The starting design is a 72-residue minibinder whose first helix lies along the helices of its target, a FAM136A-like protein from Comatulida. The end of its second helix and the tail beyond add further contacts.

Target sequence: MAEQVQARVEKAVGDLVKELDTQHIRKMQGNMYRCSAKCCDNTSSSMEEAQRCIERCSQPLQQAQNTIQHELQDYQERLQRCAIQCQDDVKDRLSPGASQQQVDALRGEIEGCLVKCGDKHIAILPAMMKRMKATLAQYQ

Starting design: FLLELLLLVKAQDAEFKYLLVKILNDVDAVIDDEEKKKKREKREKEAKEEYQYYKSLFQQVKEQNKALFGSN

Backbone model:
């Protein structure tokens, strides 16, 4: 049950990241390398000037990476908060001396809650991806 | 940068897995015998180690990218 929730979230986030990679990030990385190669073609510049040139080439991709990292971290925090709430809702009903049957019932309740957390957070990914793609397009 | 993003995603996947294992282990810990407790602790430790591994790699690659391409 919990393994199925984790796998579903992992696949959904992986699909989002794959789309961002194929439509935006890969192209930006290729542009960065081509830009950097041109920096190196100038043999009349100092080593320091060549390095600064290369650093400028990385700016669009770095901005894209910062955007993606912040969005994924915010998503992860919300997902974790949902899962912890599932635990907290059951915690007060877990008493010392609980029977195996009582523990199994509460485990089932938490597992159902965790499935709902996963479903809810998978459902927000299309809107999140649309927002991220719009932002990344500004850096291209 | 592709490696940095891949490792971030892997670290987040491992972190969520670790959290779920921990939540369910806490429920089962109320009544389990010693053998079952050791199995849960082993599984929880393994999930924690996987998370820490990817988190460490993500941070290392991120710092290398800062050194190579500048931070902003």

All structures and binding effects here are computed, not measured, and may be mistaken. Each trial is compared with the reference, the best design so far. Swaps are always in the binder, and the residues they contact are the target's.

What happens with Phe1Leu, Leu20Pro, Val27Gly and Phe69Leu? Both phenylalanines touch target Met32, while in the first helix Leu20 meets target Leu114 and Val27 meets target Leu94 and Arg107.

Prediction: The design ranks far worse and cannot be placed reliably on the target. Proline and glycine probably destabilize the helix, and losing both rings may add to the damage.

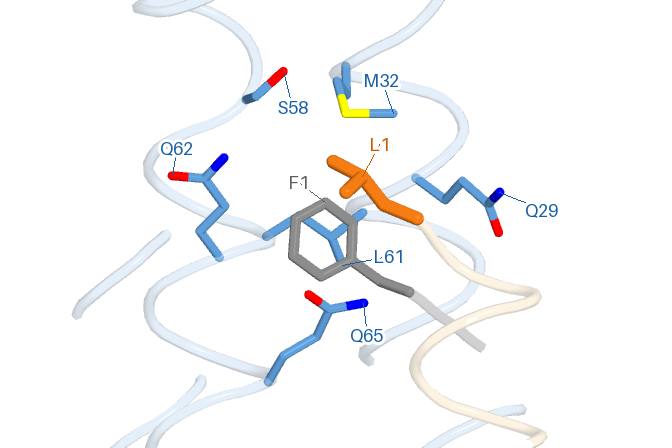
Phe1Leu near target Met32, Leu61 and Gln65, with the old side chain gray, the new one orange and target residues blue. Each close-up shows one of several predicted models, with close polar atoms joined by dashes; some don't hold up in repeat predictions, and the text doesn't count them.

How do Ile23Leu, Asp28Lys, Phe69Val and Gly70Ala fare? Ile23 touches target Ala83 and Gln87, Asp28 forms a salt bridge with target Arg107, Phe69 rests on target Met32 and Ser58, and Gly70's backbone hydrogen-bonds to target Gln62.

Prediction: Affinity is expected to fall sharply. No dependable binding arrangement emerges, but placing a positive lysine beside target Arg107 is one plausible cause.

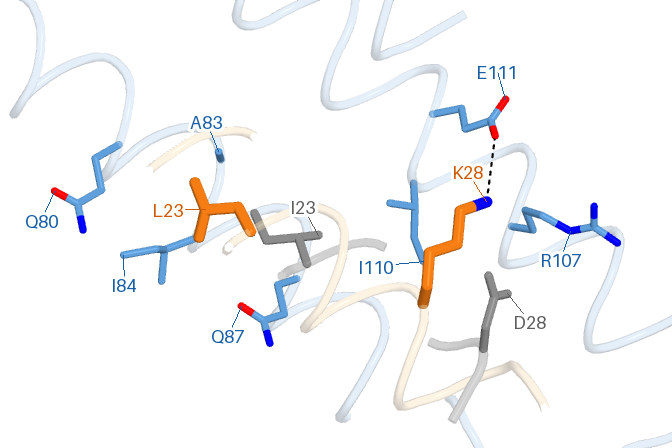
Ile23Leu and Asp28Lys with target Ala83, Gln87 and Arg107.

What about Asp13Asn and Leu24Phe? In the first helix, Asp13 sits against the like charge of target Glu10, and Leu24 touches target Arg107.

Prediction: The pair ranks better and becomes the reference. Asn13 keeps its contact without the charge, while Phe24 reaches target Ala2, Arg107, Ile110, Glu111 and Leu114. Less repulsion, fuller packing or both could be responsible.

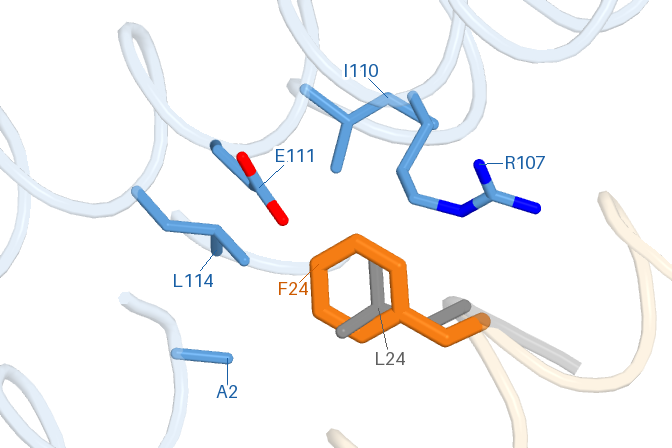
Leu24Phe with target Ala2, Arg107, Ile110 and Leu114.

What follows from Leu5Gln, Leu20Ser, Ile23Leu and Ser71Asn? Leu5 touches target Val17, Leu20 target Gln6 and Leu114, and Ile23 target Ala83, Gln87 and Ile110. In the tail, Ser71 grazes target Gln62.

Prediction: This trial ranks far worse. Gln5 trades target Val17 for Ile68, Ser20 scarcely reaches target Leu114, and Leu23 loses target Ala83. The helix's hydrophobic face is probably weakened in several places.

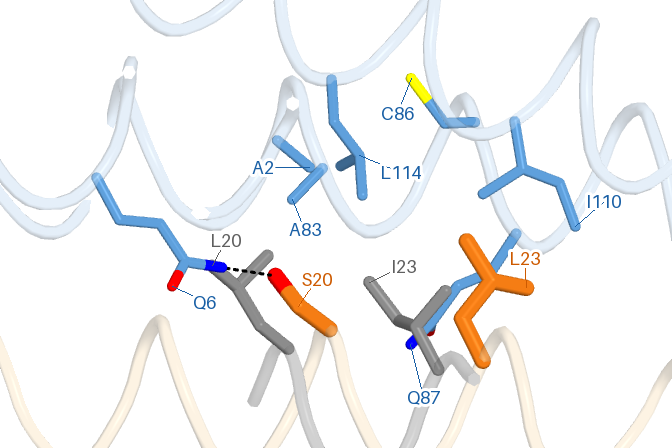
Ile23Leu and Leu20Ser with target Ala83, Gln87, Ile110 and Leu114.

What do Phe16Glu and Ile23Thr do in the middle of that helix? Phe16 lies against target Gln6 and Leu79, and Ile23 against target Ala83, Gln87 and Ile110.

Prediction: They are expected to reduce affinity. Glu16 makes only glancing contacts, and Thr23 retains just target Gln87. A new salt bridge from binder Lys17 to target Glu10 apparently cannot repay the lost nonpolar packing.

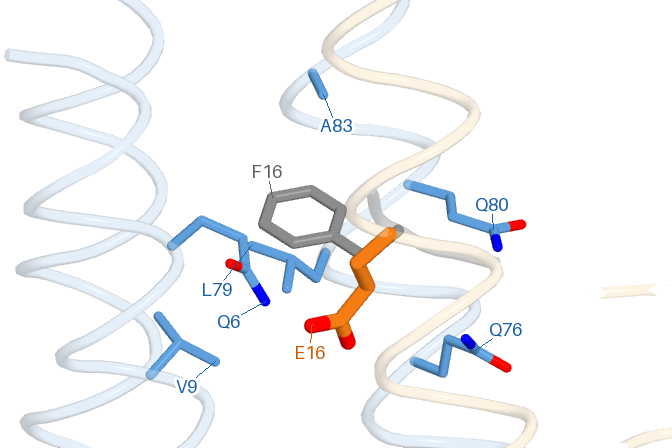
Phe16Glu with target Gln6, Val9 and Leu79.

How does the design respond to Leu5Phe, Leu8Phe, Ser71Glu and Asn72Glu? Early in the first helix, Leu5 touches target Val17, and Leu8 target Gln69 and Leu72. Ser71 brushes target Gln62, to which Asn72's backbone hydrogen-bonds.

Prediction: It ranks better, and all these swaps carry forward. Phe5 adds target Ile68, Phe8 keeps the same partners, and Glu72 moves to target Gln59. Binder Phe58 also meets target Gln69. The rings may fill this surface more fully, though no swap is isolated.

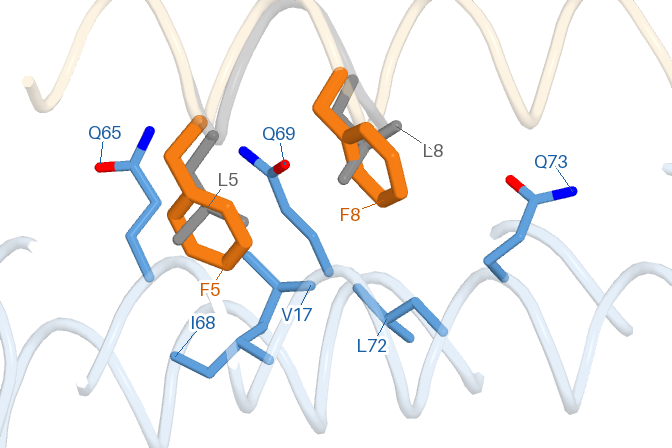
Leu5Phe and Leu8Phe with target Val17, Ile68, Gln69 and Leu72.

What is the effect of Phe58Leu and Glu72Lys? Phe58, in the second helix, leans on target Gln69, and the terminal Glu72 on target Gln59.

Prediction: The result ranks worse. Leu58 has no lasting target contact, while Lys72 touches target Gln62 and hydrogen-bonds to target Asn66. The missing ring or the reversed charge may outweigh that new bond.

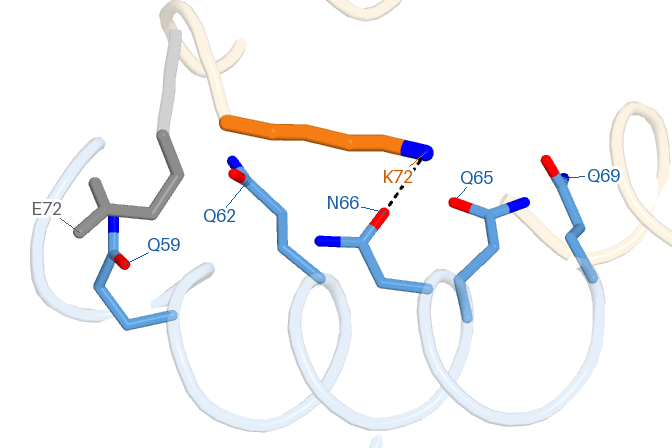
Glu72Lys with target Gln59, Gln62 and Asn66.

What comes of Asp26Ser, Val27Ser, Ile31Leu and Phe69Leu? Asp26 hydrogen-bonds to target Gln87. Val27 touches target Leu94 and Arg107, the loop residue Ile31 target Gln100 and Val103, and Phe69 target Met32 and Ser58.

Prediction: A large loss of affinity is expected. Ser26 and Leu31 keep their partners, but Ser27 loses target Leu94, and Leu69 loses target Met32 along with a backbone hydrogen bond to target Ser58. Those last two swaps seem the likelier causes.

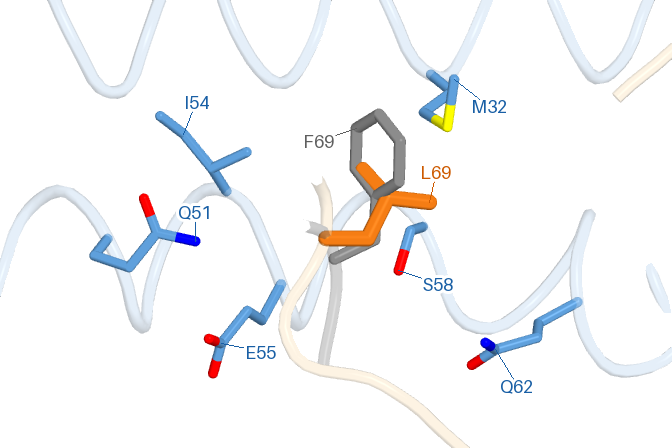
Phe69Leu with target Met32, Ile54 and Ser58.

Where do Lys17His, Asp26Ile, Val27Ala and Glu71Gln lead? Lys17 touches target Gln6, Asp26 bonds to target Gln87, Val27 rests on target Leu94 and Arg107, and Glu71 skims target Gln62.

Prediction: The combination ranks far worse. His17 and Gln71 change little at the interface. Ile26 still touches target Gln87 but loses the hydrogen bond, and Ala27 falls short of target Leu94, which probably loosens this end of the helix.

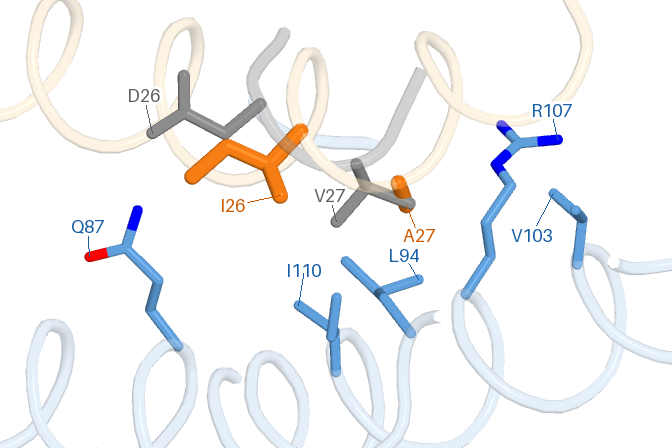
Val27Ala and Asp26Ile with target Gln87, Leu94 and Arg107.

What if the swaps are Leu2Glu and Glu71Arg? Leu2 starts the first helix against target Gln29, while Glu71 has only slight contact with target Gln62.

Prediction: The ranking is about the same, and the reference stays. Glu2 gains a salt bridge with target Arg26 but approaches the negative target Asp21, so the effects may cancel. Arg71 hydrogen-bonds to target Gln62 without evident net benefit.

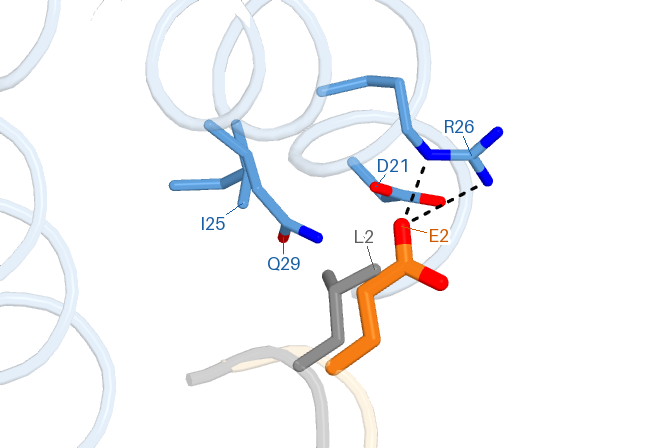
Leu2Glu with target Asp21, Arg26 and Gln29.

How do Phe5Leu, Ile31Val, Asp32Pro and Glu72Gln compare with the reference? Phe5 touches target Val17 and Ile68, Ile31 target Gln100 and Val103, and Glu72 target Gln59. Asp32, in the loop between the helices, has no regular partner.

Prediction: Together they are expected to enhance affinity, and they form the new reference. Leu5 keeps both partners, suggesting that the ring is dispensable. Val31 retains only target Val103, and Gln72 makes faint contacts. The contacts do not clearly explain the gain; Pro32 stays off the target but might stiffen the loop.

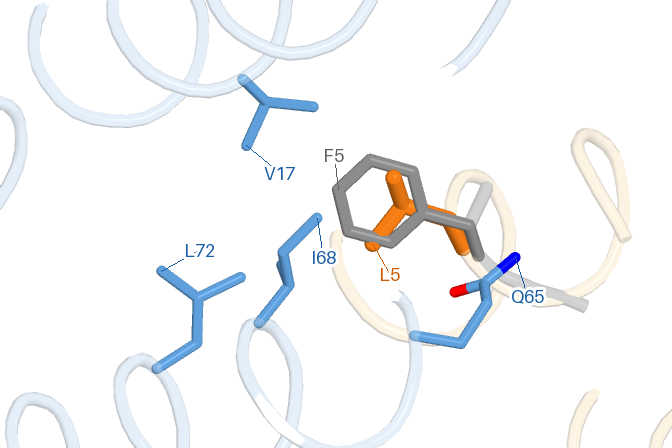
Phe5Leu with target Val17 and Ile68.

What happens with Gln12Glu, Asn13Gln, Glu15Asp and Ile23Arg? Gln12 hydrogen-bonds to target Gln73, Gln76 and the backbone of Leu72. Asn13 touches target Glu10, Glu15 target Gln80, and Ile23 target Ala83, Gln87 and Ile110.

Prediction: This design ranks far worse. Glu12 keeps only target Gln76. Arg23 leaves target Ala83 and Ile110 and bonds to target Gln87, which loses its bond to binder Asp26. A long, charged side chain probably suits this partly nonpolar site poorly.

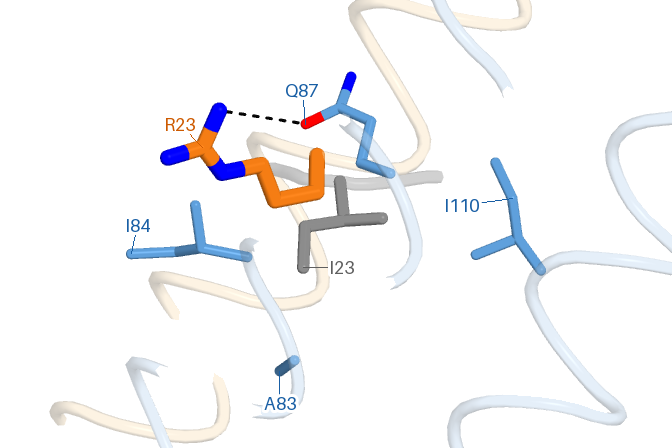
Ile23Arg with target Ala83, Ile84, Gln87 and Ile110.

What about Val31Ile and Glu71Ser? Val31 meets target Val103, and Glu71 lightly contacts target Gln62.

Prediction: Expected affinity hardly moves, and neither swap is kept. Ile31 adds target Ser99 and Gln100, but extra contact at this edge of the interface seems to matter little.

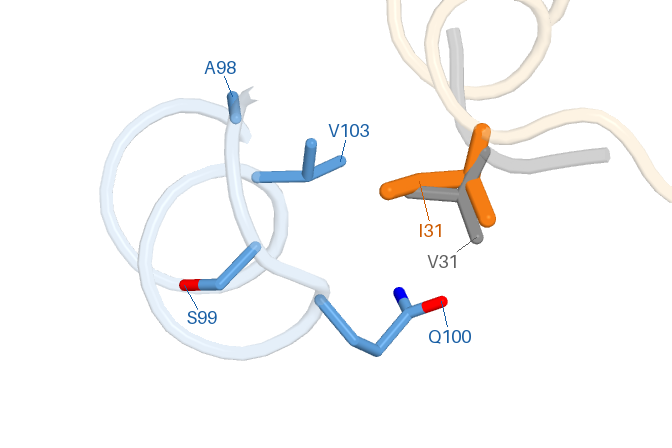
Val31Ile with target Ser99, Gln100 and Val103.

How do Phe24Tyr and Phe58Asn fare? Phe24 sits among target Ala2, Arg107, Ile110, Glu111 and Leu114, and Phe58 touches target Gln69.

Prediction: They rank about level with the reference, which stands. Tyr24 keeps target Ala2, Arg107 and Leu114, so either ring appears acceptable. Asn58 loses its contact, hinting that the earlier drop with Phe58Leu and Glu72Lys is not simply due to losing that ring.

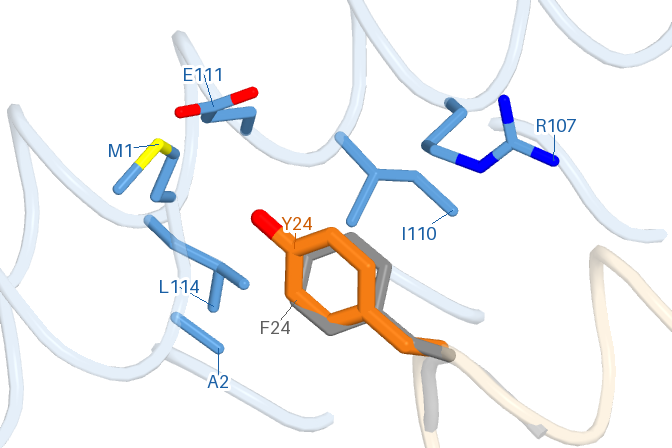
Phe24Tyr with target Ala2, Arg107 and Leu114.

What do Leu20Asp and Gly70Phe bring? Leu20 lies against target Leu114, and in the tail Gly70 grazes target Glu55 and Gln62.

Prediction: Reduced affinity is expected. Phe70 settles against target Gln62, but Asp20 hardly engages its neighbors. A charge facing target Leu114 is probably unfavorable, though losing glycine's flexibility could also count.

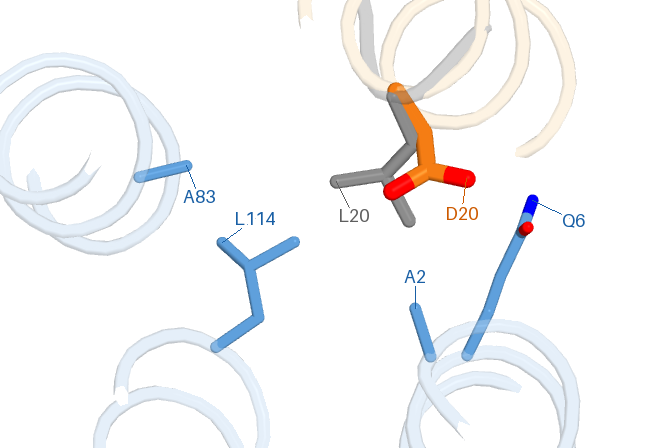
Leu20Asp with target Ala2, Gln6 and Leu114.

What results from Phe24Val and Val27Ile? Phe24 covers the target patch around Ile110 and Leu114, while Val27, a helical turn away, touches target Leu94 and Arg107.

Prediction: The rank is essentially unchanged, as is the reference. Val24 gives up most of the ring's contacts, while Ile27 adds target Leu106 and Ile110. The larger side chain may compensate for its smaller neighbor.

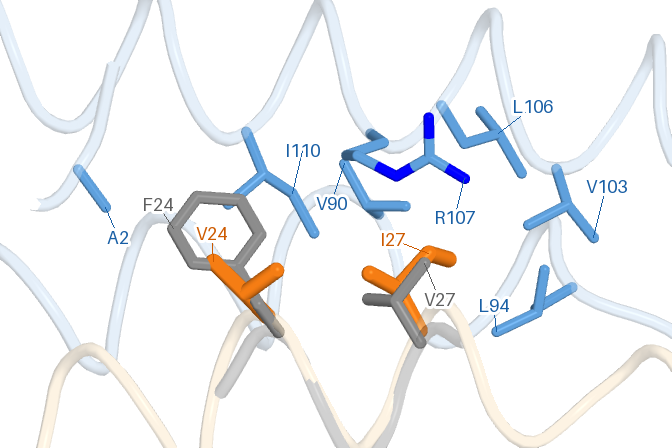
Val27Ile and Phe24Val with target Leu94, Leu106, Arg107 and Ile110.

What is the effect of Phe8Ile and Gln12Ile? Phe8 touches target Gln69 and Leu72, and Gln12 hydrogen-bonds with target Leu72, Gln73 and Gln76.

Prediction: The pair ranks worse. Ile8 loses target Leu72, and Ile12 touches target Leu72 and Gln76 without hydrogen bonds. Either the thinner packing or the missing bonds could explain it.

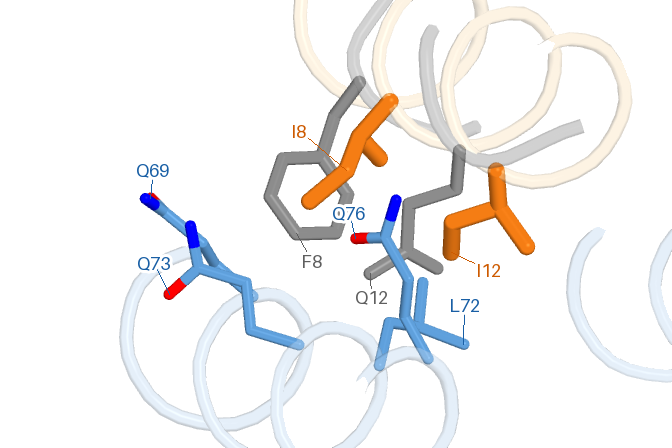
Gln12Ile and Phe8Ile with target Gln69, Leu72, Gln73 and Gln76.

How does the design respond to Gln12Lys and Glu15Lys? Gln12 bonds to target Leu72, Gln73 and Gln76, and Glu15 rests against target Gln80.

Prediction: It ranks about the same and is not adopted. Lys12 still hydrogen-bonds to target Gln73, and Lys15 keeps target Gln80. Lysine, like glutamine, has a side chain that donates hydrogen bonds, which may be why it seems better tolerated at binder position 12 than glutamate or isoleucine.

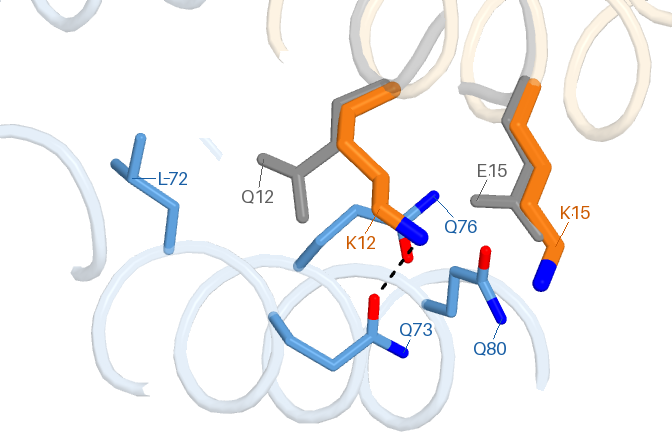
Gln12Lys and Glu15Lys with target Gln73, Gln76 and Gln80.

The best design overall comes from the eleventh trial. It ranks far better than the start and has a confidently predicted interface. Its net swaps are Leu8Phe, Asp13Asn, Leu24Phe, Ile31Val, Asp32Pro, Ser71Glu and Asn72Gln.

Final design: FLLELLLFVKAQNAEFKYLLVKIFNDVDAVVPDEEKKKKREKREKEAKEEYQYYKSLFQQVKEQNKALFGEQ

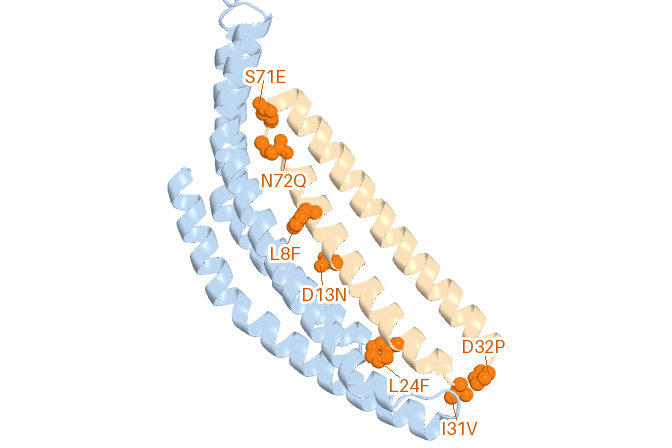
The final complex, with the target pale blue, the binder pale orange and side chains that differ from the start as orange spheres.

What does this target want from a binder? The predictions favor a continuous helix with a hydrophobic face: Leu5 and Phe8 against target Val17, Ile68 and Leu72, Phe16 against target Leu79, Leu20 against target Leu114, and Ile23 against target Ala83 and Ile110. Binder position 27 suits valine or isoleucine against target Leu94. Position 24 suits an aromatic ring, although valine is tolerated alongside Ile27. From the second helix, Phe69 covers target Met32.

Around that face, the predictions favor a hydrogen-bond donor at binder position 12, a neutral Asn13 beside target Glu10, and Asp26 and Asp28 paired with target Gln87 and Arg107. Binder positions 2, 15, 31 and 71 appear more permissive. Because the swaps come in groups, these preferences are inferences. The designs predicted to fare poorly suggest avoiding proline or glycine within the first helix, polar or charged side chains at binder positions 5, 16, 20 and 23, and smaller side chains at 27 and 69.